Reading a Designed Interface on a Phage Tail Chaperone, One Replacement at a Time

The target is a pre-tape measure chaperone protein from Dolichocephalovirinae, a group of bacteriophages; the sequence shown may be one domain of it. Proteins of this kind help phages assemble their tails.

Target sequence: MSTVLDDLFATNTTAEEDGVWVDVTATLKLKVRAYSAKVVGDLRDKLTKPYQMLLRQNLKIPDEQNEDIALKVIAGGVLADWKGLTAKNQDGVEVDVPFTAETAYDYLKRLPKLANFIVGVATDSTFFKDEELREDGAKN

The binder is a 65-residue minibinder built from helices.

Starting design: MLAEALRAALSKDEDRLRRLIEENRDNPFVRSFVEQLEEAQAKGKPVWMNFIVNFGADEVERAEQ

Predicted starting complex, target first:
Amino acid sequence: MSTVLDDLFATNTTAEEDGVWVDVTATLKLKVRAYSAKVVGDLRDKLTKPYQMLLRQNLKIPDEQNEDIALKVIAGGVLADWKGLTAKNQDGVEVDVPFTAETAYDYLKRLPKLANFIVGVATDSTFFKDEELREDGAKN
Amino acid sequence: MLAEALRAALSKDEDRLRRLIEENRDNPFVRSFVEQLEEAQAKGKPVWMNFIVNFGADEVERAEQ
Repeated sequence: MSTVLDDLFATNTTAEEDGVWVDVTATLKLKVRAYSAKVVGDLRDKLTKPYQMLLRQNLKIPDEQNEDIALKVIAGGVLADWKGLTAKNQDGVEVDVPFTAETAYDYLKRLPKLANFIVGVATDSTFFKDEELREDGAKN
Repeated sequence: MLAEALRAALSKDEDRLRRLIEENRDNPFVRSFVEQLEEAQAKGKPVWMNFIVNFGADEVERAEQ
């Protein structure tokens, strides 16, 4: 059964929830979900739940915990995968760095410009409307 | 407009950010964003830190008119 609502919104939901591949360099690609993705919102809600009393009273979450929550939402929700990330081992040989949310958290904490890029993609709906609009990130 | 304002802040496009804020100054979500942006700037913290904690997708959509 198809409605006008299905016709208008179905394809955007798939790209937003699964994530889209974007280029950072010629070799490094990130898979980024939309900020509106359900998995992102669910994670945000889960991580902010212990602070609901503070938030209802217009009190602030302490900066350290606030940063931890935001980084976890980016690393565990917004960022879905990567490929082409390498590091040099003890012998100077490039080896792949597997994607995990924990590894992503560590990089994002040290590299705020990377976090800026990921959040910028996640909040820009043009990345999730049409695969032809996904260009190499280095060219944008 | 909250997503657009965030992206302008992230790219340090100050003219675009100022225009978006002025065009939407009567929107309470925009006023809240400005307060959080100023706080982040005063503390030298990333703007997304407060944004992600304080604005979910519903708040971003409601700010769009």

The site is mostly helical. One part, around the target's Ala70, Ile74, Ala115 and Val119, is greasy. Around it lie charged residues, including Arg44, Lys60, Asp63, Glu67 and Asp124, and a loop carrying Tyr35. In the starting design, the binder's Trp48, Ile52 and Leu10 cover greasy ground, while its Arg7, Glu39 and Lys43 work among the polar and charged residues.

Every structure and every effect on binding described here was computed by a structure prediction model scoring the interface; nothing was measured. Each design is compared with the reference, meaning the best design so far.

1. Q: What happens when two charged binder residues change but keep their charge, with glutamate 39 to aspartate in helix 3 and lysine 45 to arginine in the loop after it? A: This is a better predicted binder, and it becomes the reference. Glu39 pairs with the target's Lys60 but sits close to the acidic Asp63; Asp39 keeps the salt bridge and loses that awkward neighbor. Arg45 now lightly touches Asp63 and Glu67, where Lys45 had no steady contact. Easing the repulsion is a plausible reason, though the two replacements came together.

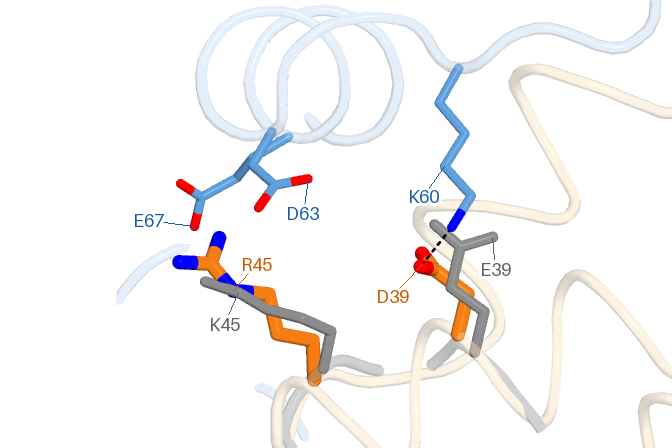
Glutamate 39 to aspartate and lysine 45 to arginine, with the old side chains in gray, the new ones in orange and the target's Lys60, Asp63 and Glu67 in blue. The close-ups each come from a single predicted structure, whose polar contacts are dashed; the description keeps to bonds found in a majority of the models.

2. Q: How does the binder respond to arginine 7 to tyrosine in helix 1, with valine 53 to serine and asparagine 54 to glutamate in helix 4? A: The result is a large predicted loss, and the reference stays. Arg7 had held the backbone of the target's Thr123, and Val53 had packed against Ile61, Asn66 and Ile69. The model gives no reliable placement for the new side chains. Serine is smaller and more polar than valine, which probably suits those isoleucines badly, but the blame cannot be divided.

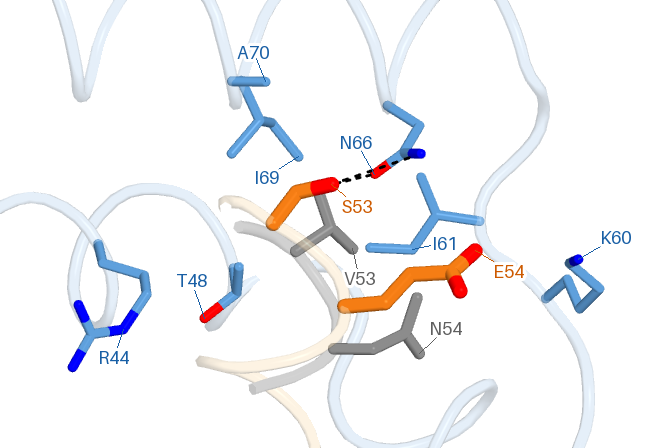
Valine 53 to serine and asparagine 54 to glutamate, near the target's Arg44, Thr48, Lys60, Ile61, Asn66, Ile69 and Ala70.

3. Q: Can leucine stand in for methionine 49 in helix 4, alongside serine 32 to asparagine in helix 3? A: The pair makes a poorer predicted binder, so the reference is kept. Residue 32 has no steady contact before or after. Met49 packs on the target's Glu67 and Ala70, while Leu49 keeps only Glu67. Leucine's shorter side chain may be why Ala70 is lost.

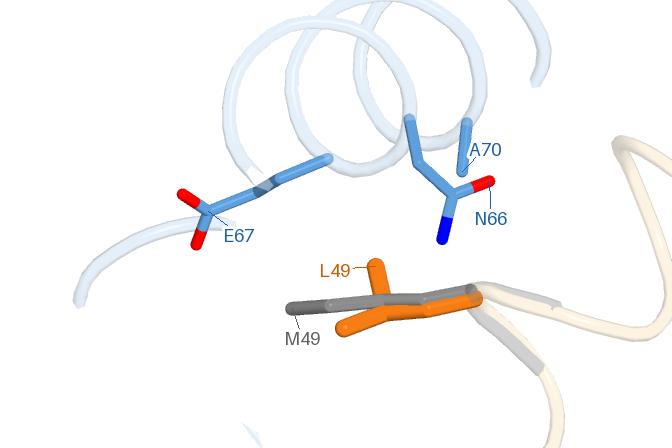
Methionine 49 to leucine, near the target's Asn66, Glu67 and Ala70.

4. Q: What do phenylalanine 51 to proline, asparagine 54 to leucine and phenylalanine 55 to isoleucine do at the end of helix 4 and just beyond it? A: Together they bring a large predicted loss, and the reference is unchanged. Phe51 had packed on the target's Tyr35, and residue 55 had bonded to Tyr35 through its backbone. No new contacts can be read with confidence. Proline fits poorly inside a helix, which may contribute.

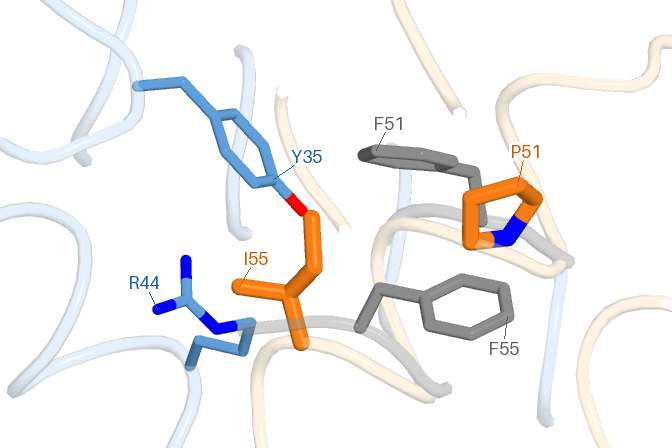
Phenylalanine 51 to proline and phenylalanine 55 to isoleucine, near the target's Tyr35 and Arg44.

5. Q: What follows from alanine 3 to threonine in helix 1, aspartate 39 to serine in helix 3 and alanine 57 to valine in helix 5? A: A predicted loss follows, and the reference holds. Thr3 gains packing on the target's Tyr35 and Thr123, and Val57 still packs on Ser36. Ser39, however, has no steady contact where Asp39 had paired with Lys60. Serine carries no charge, so the missing salt bridge is the likeliest cause.

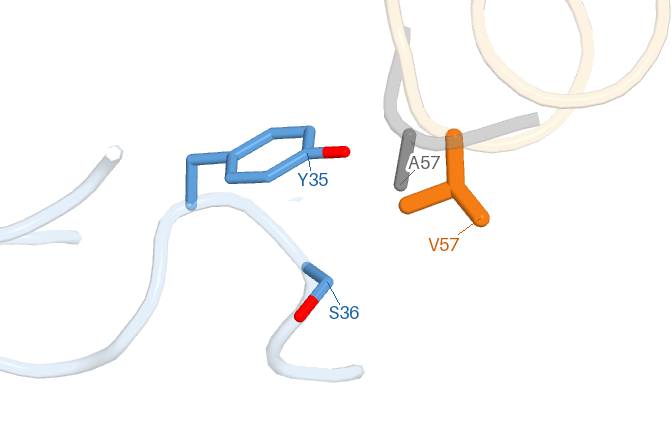
Alanine 57 to valine, near the target's Tyr35 and Ser36.

6. Q: How are three loop replacements received: proline 46 to threonine, phenylalanine 55 to arginine and glycine 56 to isoleucine? A: Poorly, with a large predicted loss; the reference does not move. Pro46 had lightly touched the target's Pro112 and Asn116, and Gly56 had done the same with Tyr35 and Arg44. The new arrangement is too uncertain to read. A positive charge at 55 may be unwelcome so near the target's Arg44.

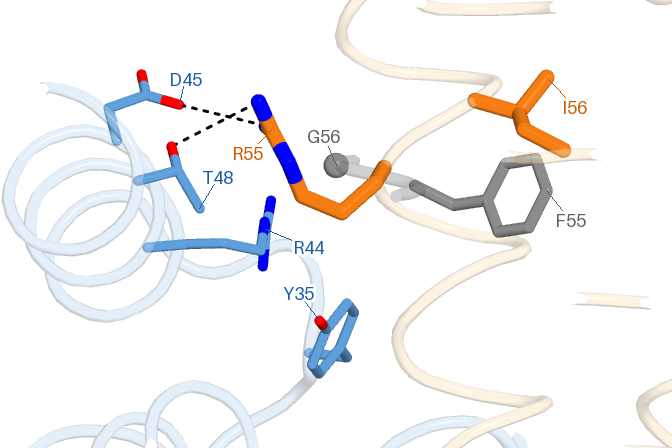
Phenylalanine 55 to arginine and glycine 56 to isoleucine, near the target's Tyr35, Arg44, Asp45 and Thr48.

7. Q: What is the effect of leucine 10 to methionine in helix 1, glutamate 35 to leucine in helix 3 and phenylalanine 51 to histidine in helix 4? A: This design is a far poorer predicted binder, and the reference remains. Leu10 had packed on the target's Asn116 and Val119, and Phe51 on Tyr35, while Glu35 had no steady contact. With no dependable placement for the new side chains, the contacts do not explain the loss.

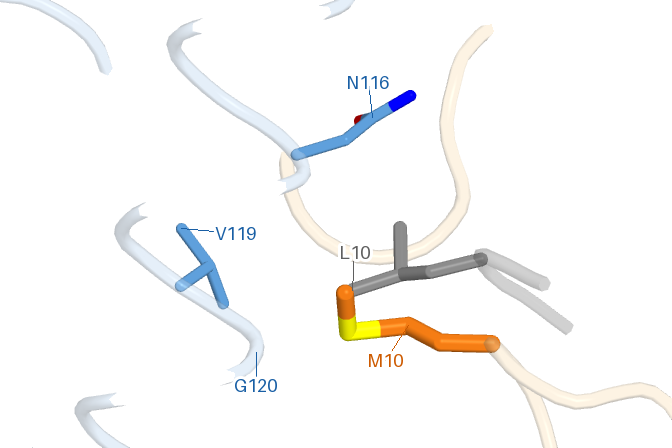
Leucine 10 to methionine, near the target's Asn116, Val119 and Gly120.

8. Q: Does more bulk help, with alanine 3 to isoleucine in helix 1 and valine 53 to isoleucine in helix 4, when phenylalanine 55 also goes to asparagine? A: The prediction is again a large loss, and the reference stands. Ile3 packs on the target's Tyr35, and Asn55 bonds to Arg44. But Ile53 gives up Ile61, Asn66 and its backbone bond to Arg44, shifting to Thr48, Ile69 and Ala70. Asp39 also loses its salt bridge with Lys60. Isoleucine's extra size may have forced part of this shift.

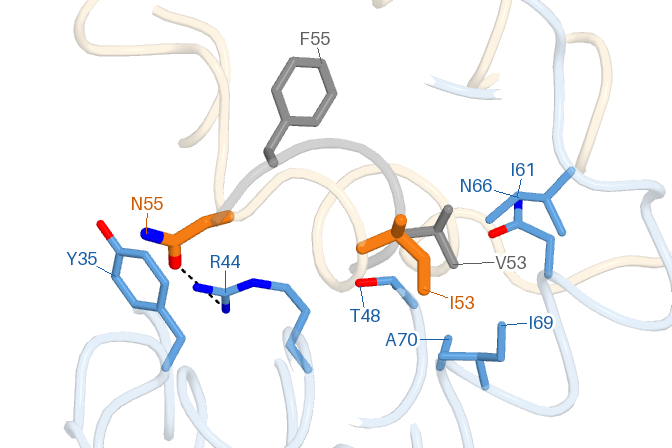
Valine 53 to isoleucine and phenylalanine 55 to asparagine, near the target's Tyr35, Arg44, Thr48, Ile61, Asn66, Ile69 and Ala70.

9. Q: What do serine 32 to lysine and glutamine 41 to arginine, both in helix 3, do alongside glutamate 59 to aspartate in helix 5? A: They yield a predicted gain, and all three are carried into the new reference. Lys32 packs on the target's Asn58, where Ser32 had no steady contact; lysine's greater length plausibly lets it reach. Residues 41 and 59 touch nothing steadily before or after. The backbone of Phe55 also gains a bond to Arg44.

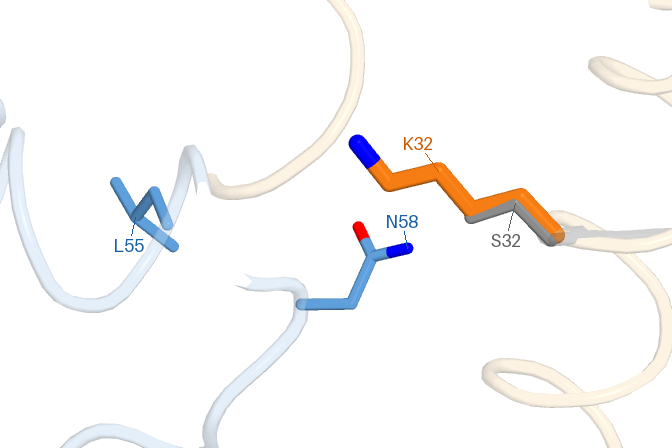
Serine 32 to lysine, near the target's Leu55 and Asn58.

10. Q: How does lysine fare in place of phenylalanine 55, with proline 46 to alanine in the other loop? A: The pair is a far poorer predicted binder, and the reference is retained. The backbone bonds from residue 55 to the target's Tyr35 and Arg44 disappear, and Lys55 instead packs on Arg44. Two positive charges side by side are a likely cost. Elsewhere Arg45 gains a salt bridge with Glu67, but Arg7 loses Gly120 and Met49 loses Ala70.

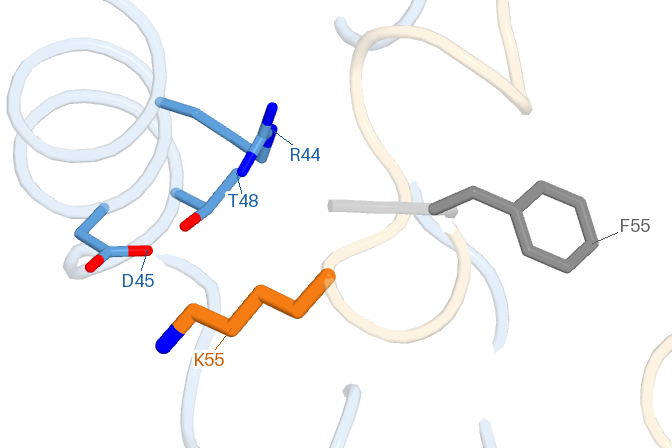
Phenylalanine 55 to lysine, near the target's Arg44, Asp45 and Thr48.

11. Q: Is there room for tyrosine in place of leucine 10 in helix 1, with asparagine 54 to leucine in helix 4? A: The model predicts a large loss, leaving the reference as it was. Leu10 had packed on the target's Asn116 and Val119, and Asn54 had only brushed Arg44 and Leu55. The new contacts cannot be trusted. Tyrosine is larger and more polar than leucine, a plausible mismatch here.

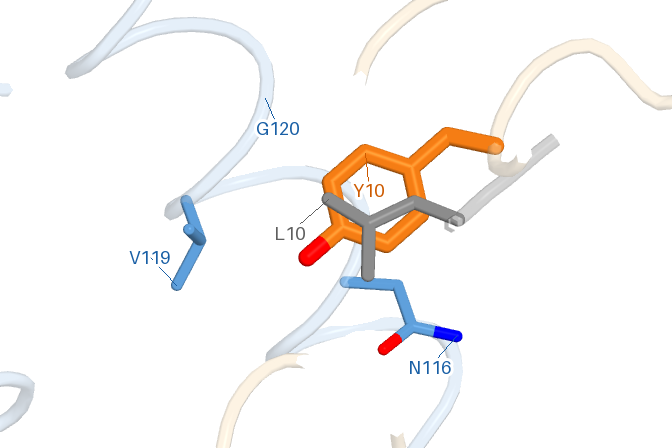
Leucine 10 to tyrosine, near the target's Asn116, Val119 and Gly120.

12. Q: What if helix 1 takes two tyrosines, leucine 6 to tyrosine and leucine 10 to tyrosine, with asparagine 54 to aspartate in helix 4? A: This too is a far poorer predicted binder, and the reference persists. Tyr6 bonds to the target's Asn116 and packs on Val119. Tyr10 keeps Asn116 but trades Val119 for Gly120, and Trp48 also leaves Val119. The added bulk may be pushing neighbors aside. Asp54 keeps the light touches of Asn54.

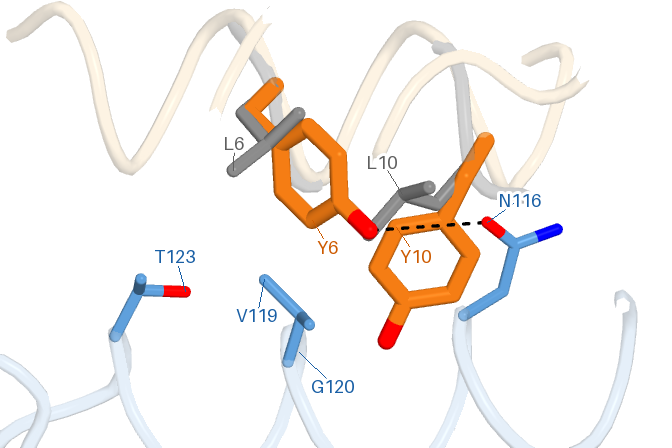
Leucine 10 to tyrosine and leucine 6 to tyrosine, near the target's Asn116, Val119, Gly120 and Thr123.

13. Q: What becomes of the binder with leucine 10 to phenylalanine, proline 46 to leucine and phenylalanine 55 to tyrosine? A: It suffers a large predicted loss, and the reference carries on. Leu10's packing on the target's Asn116 and Val119 and residue 55's backbone bonds to Tyr35 and Arg44 can no longer be placed reliably. Phenylalanine is greasy like leucine but bulkier, so crowding is possible, though the three replacements are not separated.

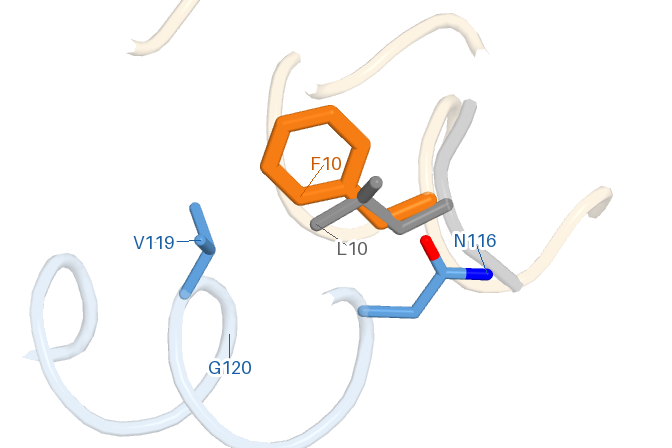
Leucine 10 to phenylalanine, laid onto the earlier design's pose, near the target's Asn116, Val119 and Gly120.

14. Q: Can arginine 7 to lysine keep its job in helix 1 when leucine 10 goes to glutamine and proline 46 to isoleucine? A: The design is a far poorer predicted binder, and the reference is not replaced. Lys7 only grazes the target's Asp124, losing Gly120, Thr123 and the bond to Thr123's backbone. Gln10 only brushes Asn116 and loses Val119, perhaps because it is polar. Ile46 does gain packing on Pro112.

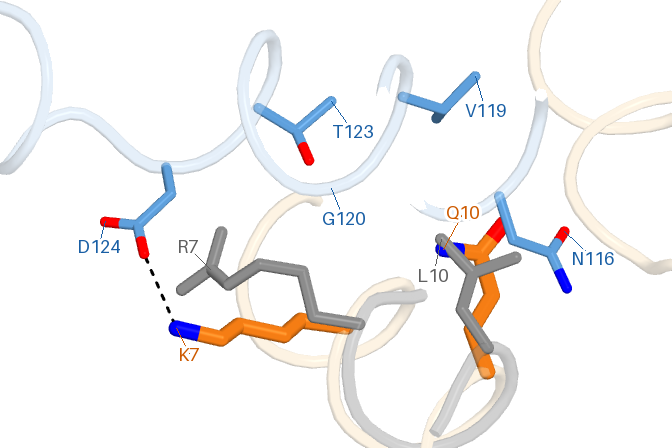
Arginine 7 to lysine and leucine 10 to glutamine, near the target's Asn116, Val119, Gly120, Thr123 and Asp124.

15. Q: How do leucine 6 to asparagine and leucine 10 to alanine in helix 1 combine with asparagine 50 to arginine in helix 4? A: They combine into a large predicted loss, and the reference is untouched. Leu10 had packed on the target's Asn116 and Val119, and Asn50 had bonded to Asn66. The model is unsure where the new side chains go. Alanine is probably too small to cover what leucine did.

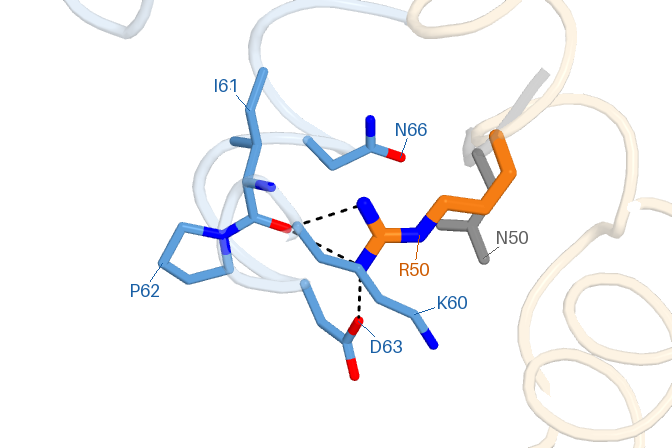
Asparagine 50 to arginine, near the target's Lys60, Ile61, Pro62, Asp63 and Asn66.

16. Q: What do arginine 7 to methionine, arginine 45 to histidine and phenylalanine 51 to valine do together? A: They make a far poorer predicted binder, and the reference stays in place. Met7 keeps packing on the target's Asp124 but loses Gly120, Thr123 and the bond to Thr123's backbone. His45 packs on Asp63 without the salt bridge Arg45 had made. Val51 only skims Tyr35. The lost positive charge at 7 probably matters, but it is not isolated.

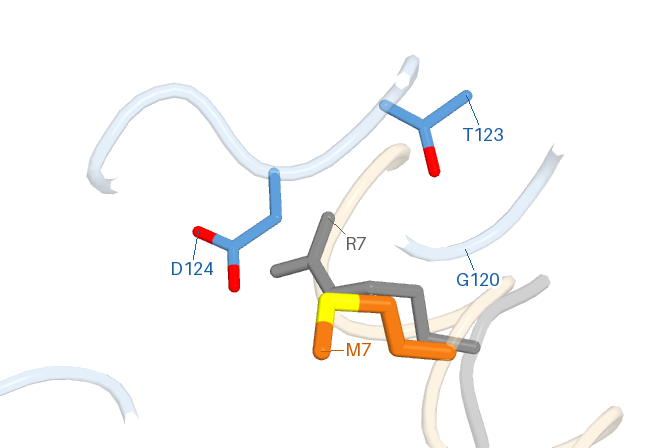
Arginine 7 to methionine, near the target's Gly120, Thr123 and Asp124.

17. Q: How does phenylalanine 51 to tyrosine in helix 4 do, with alanine 5 to methionine in helix 1 and glutamate 64 to aspartate in helix 5? A: It is a better predicted binder, and all three replacements join the reference. Tyr51 still packs on the target's Tyr35, as an aromatic residue of similar size plausibly can. Residues 5 and 64 have no steady contact before or after. The backbone bond from Phe55 to Arg44 is lost, so the contacts do not fully account for the gain.

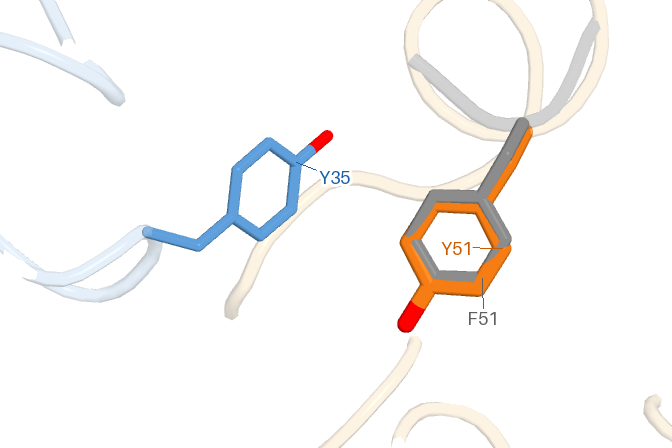
Phenylalanine 51 to tyrosine, near the target's Tyr35.

That last reference is the best design overall, and a far better predicted binder than the starting design.

Final design: MLAEMLRAALSKDEDRLRRLIEENRDNPFVRKFVEQLEDARAKGRPVWMNYIVNFGADDVERADQ

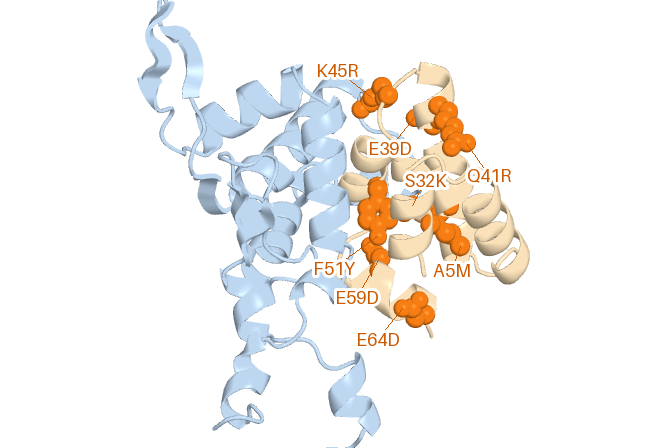
The whole final complex, with the target in pale blue, the binder in pale orange and the side chains that differ from the start as orange spheres.

What does this target want from a binder? The predictions favor a greasy center. Trp48 and Ile52, never replaced here, cover the target's Ala70 and Ile74, and Leu10 packs beside them on Asn116 and Val119. Every design that replaced Leu10, whether with something larger, smaller or more polar, fell far behind, though always with other replacements. Val53 and Met49 also look best left alone.

Around that center, charge should match its partner. Aspartate at 39 suits Lys60, positive residues at 43 and 45 suit Asp63, and arginine at 7 suits the stretch from Gly120 to Asp124; lysine there made far less contact. At 51, an aromatic residue facing Tyr35 is favored, with tyrosine in the best design, although histidine appeared in a losing one. Phenylalanine at 55 is worth keeping: all five alternatives sat in much poorer designs, even though its listed contacts come only from its backbone.

The predictions advise against removing the charge at 39, adding positive charge beside Arg44, or disturbing Leu10. Since most replacements were tried in groups, these are leanings to test one at a time.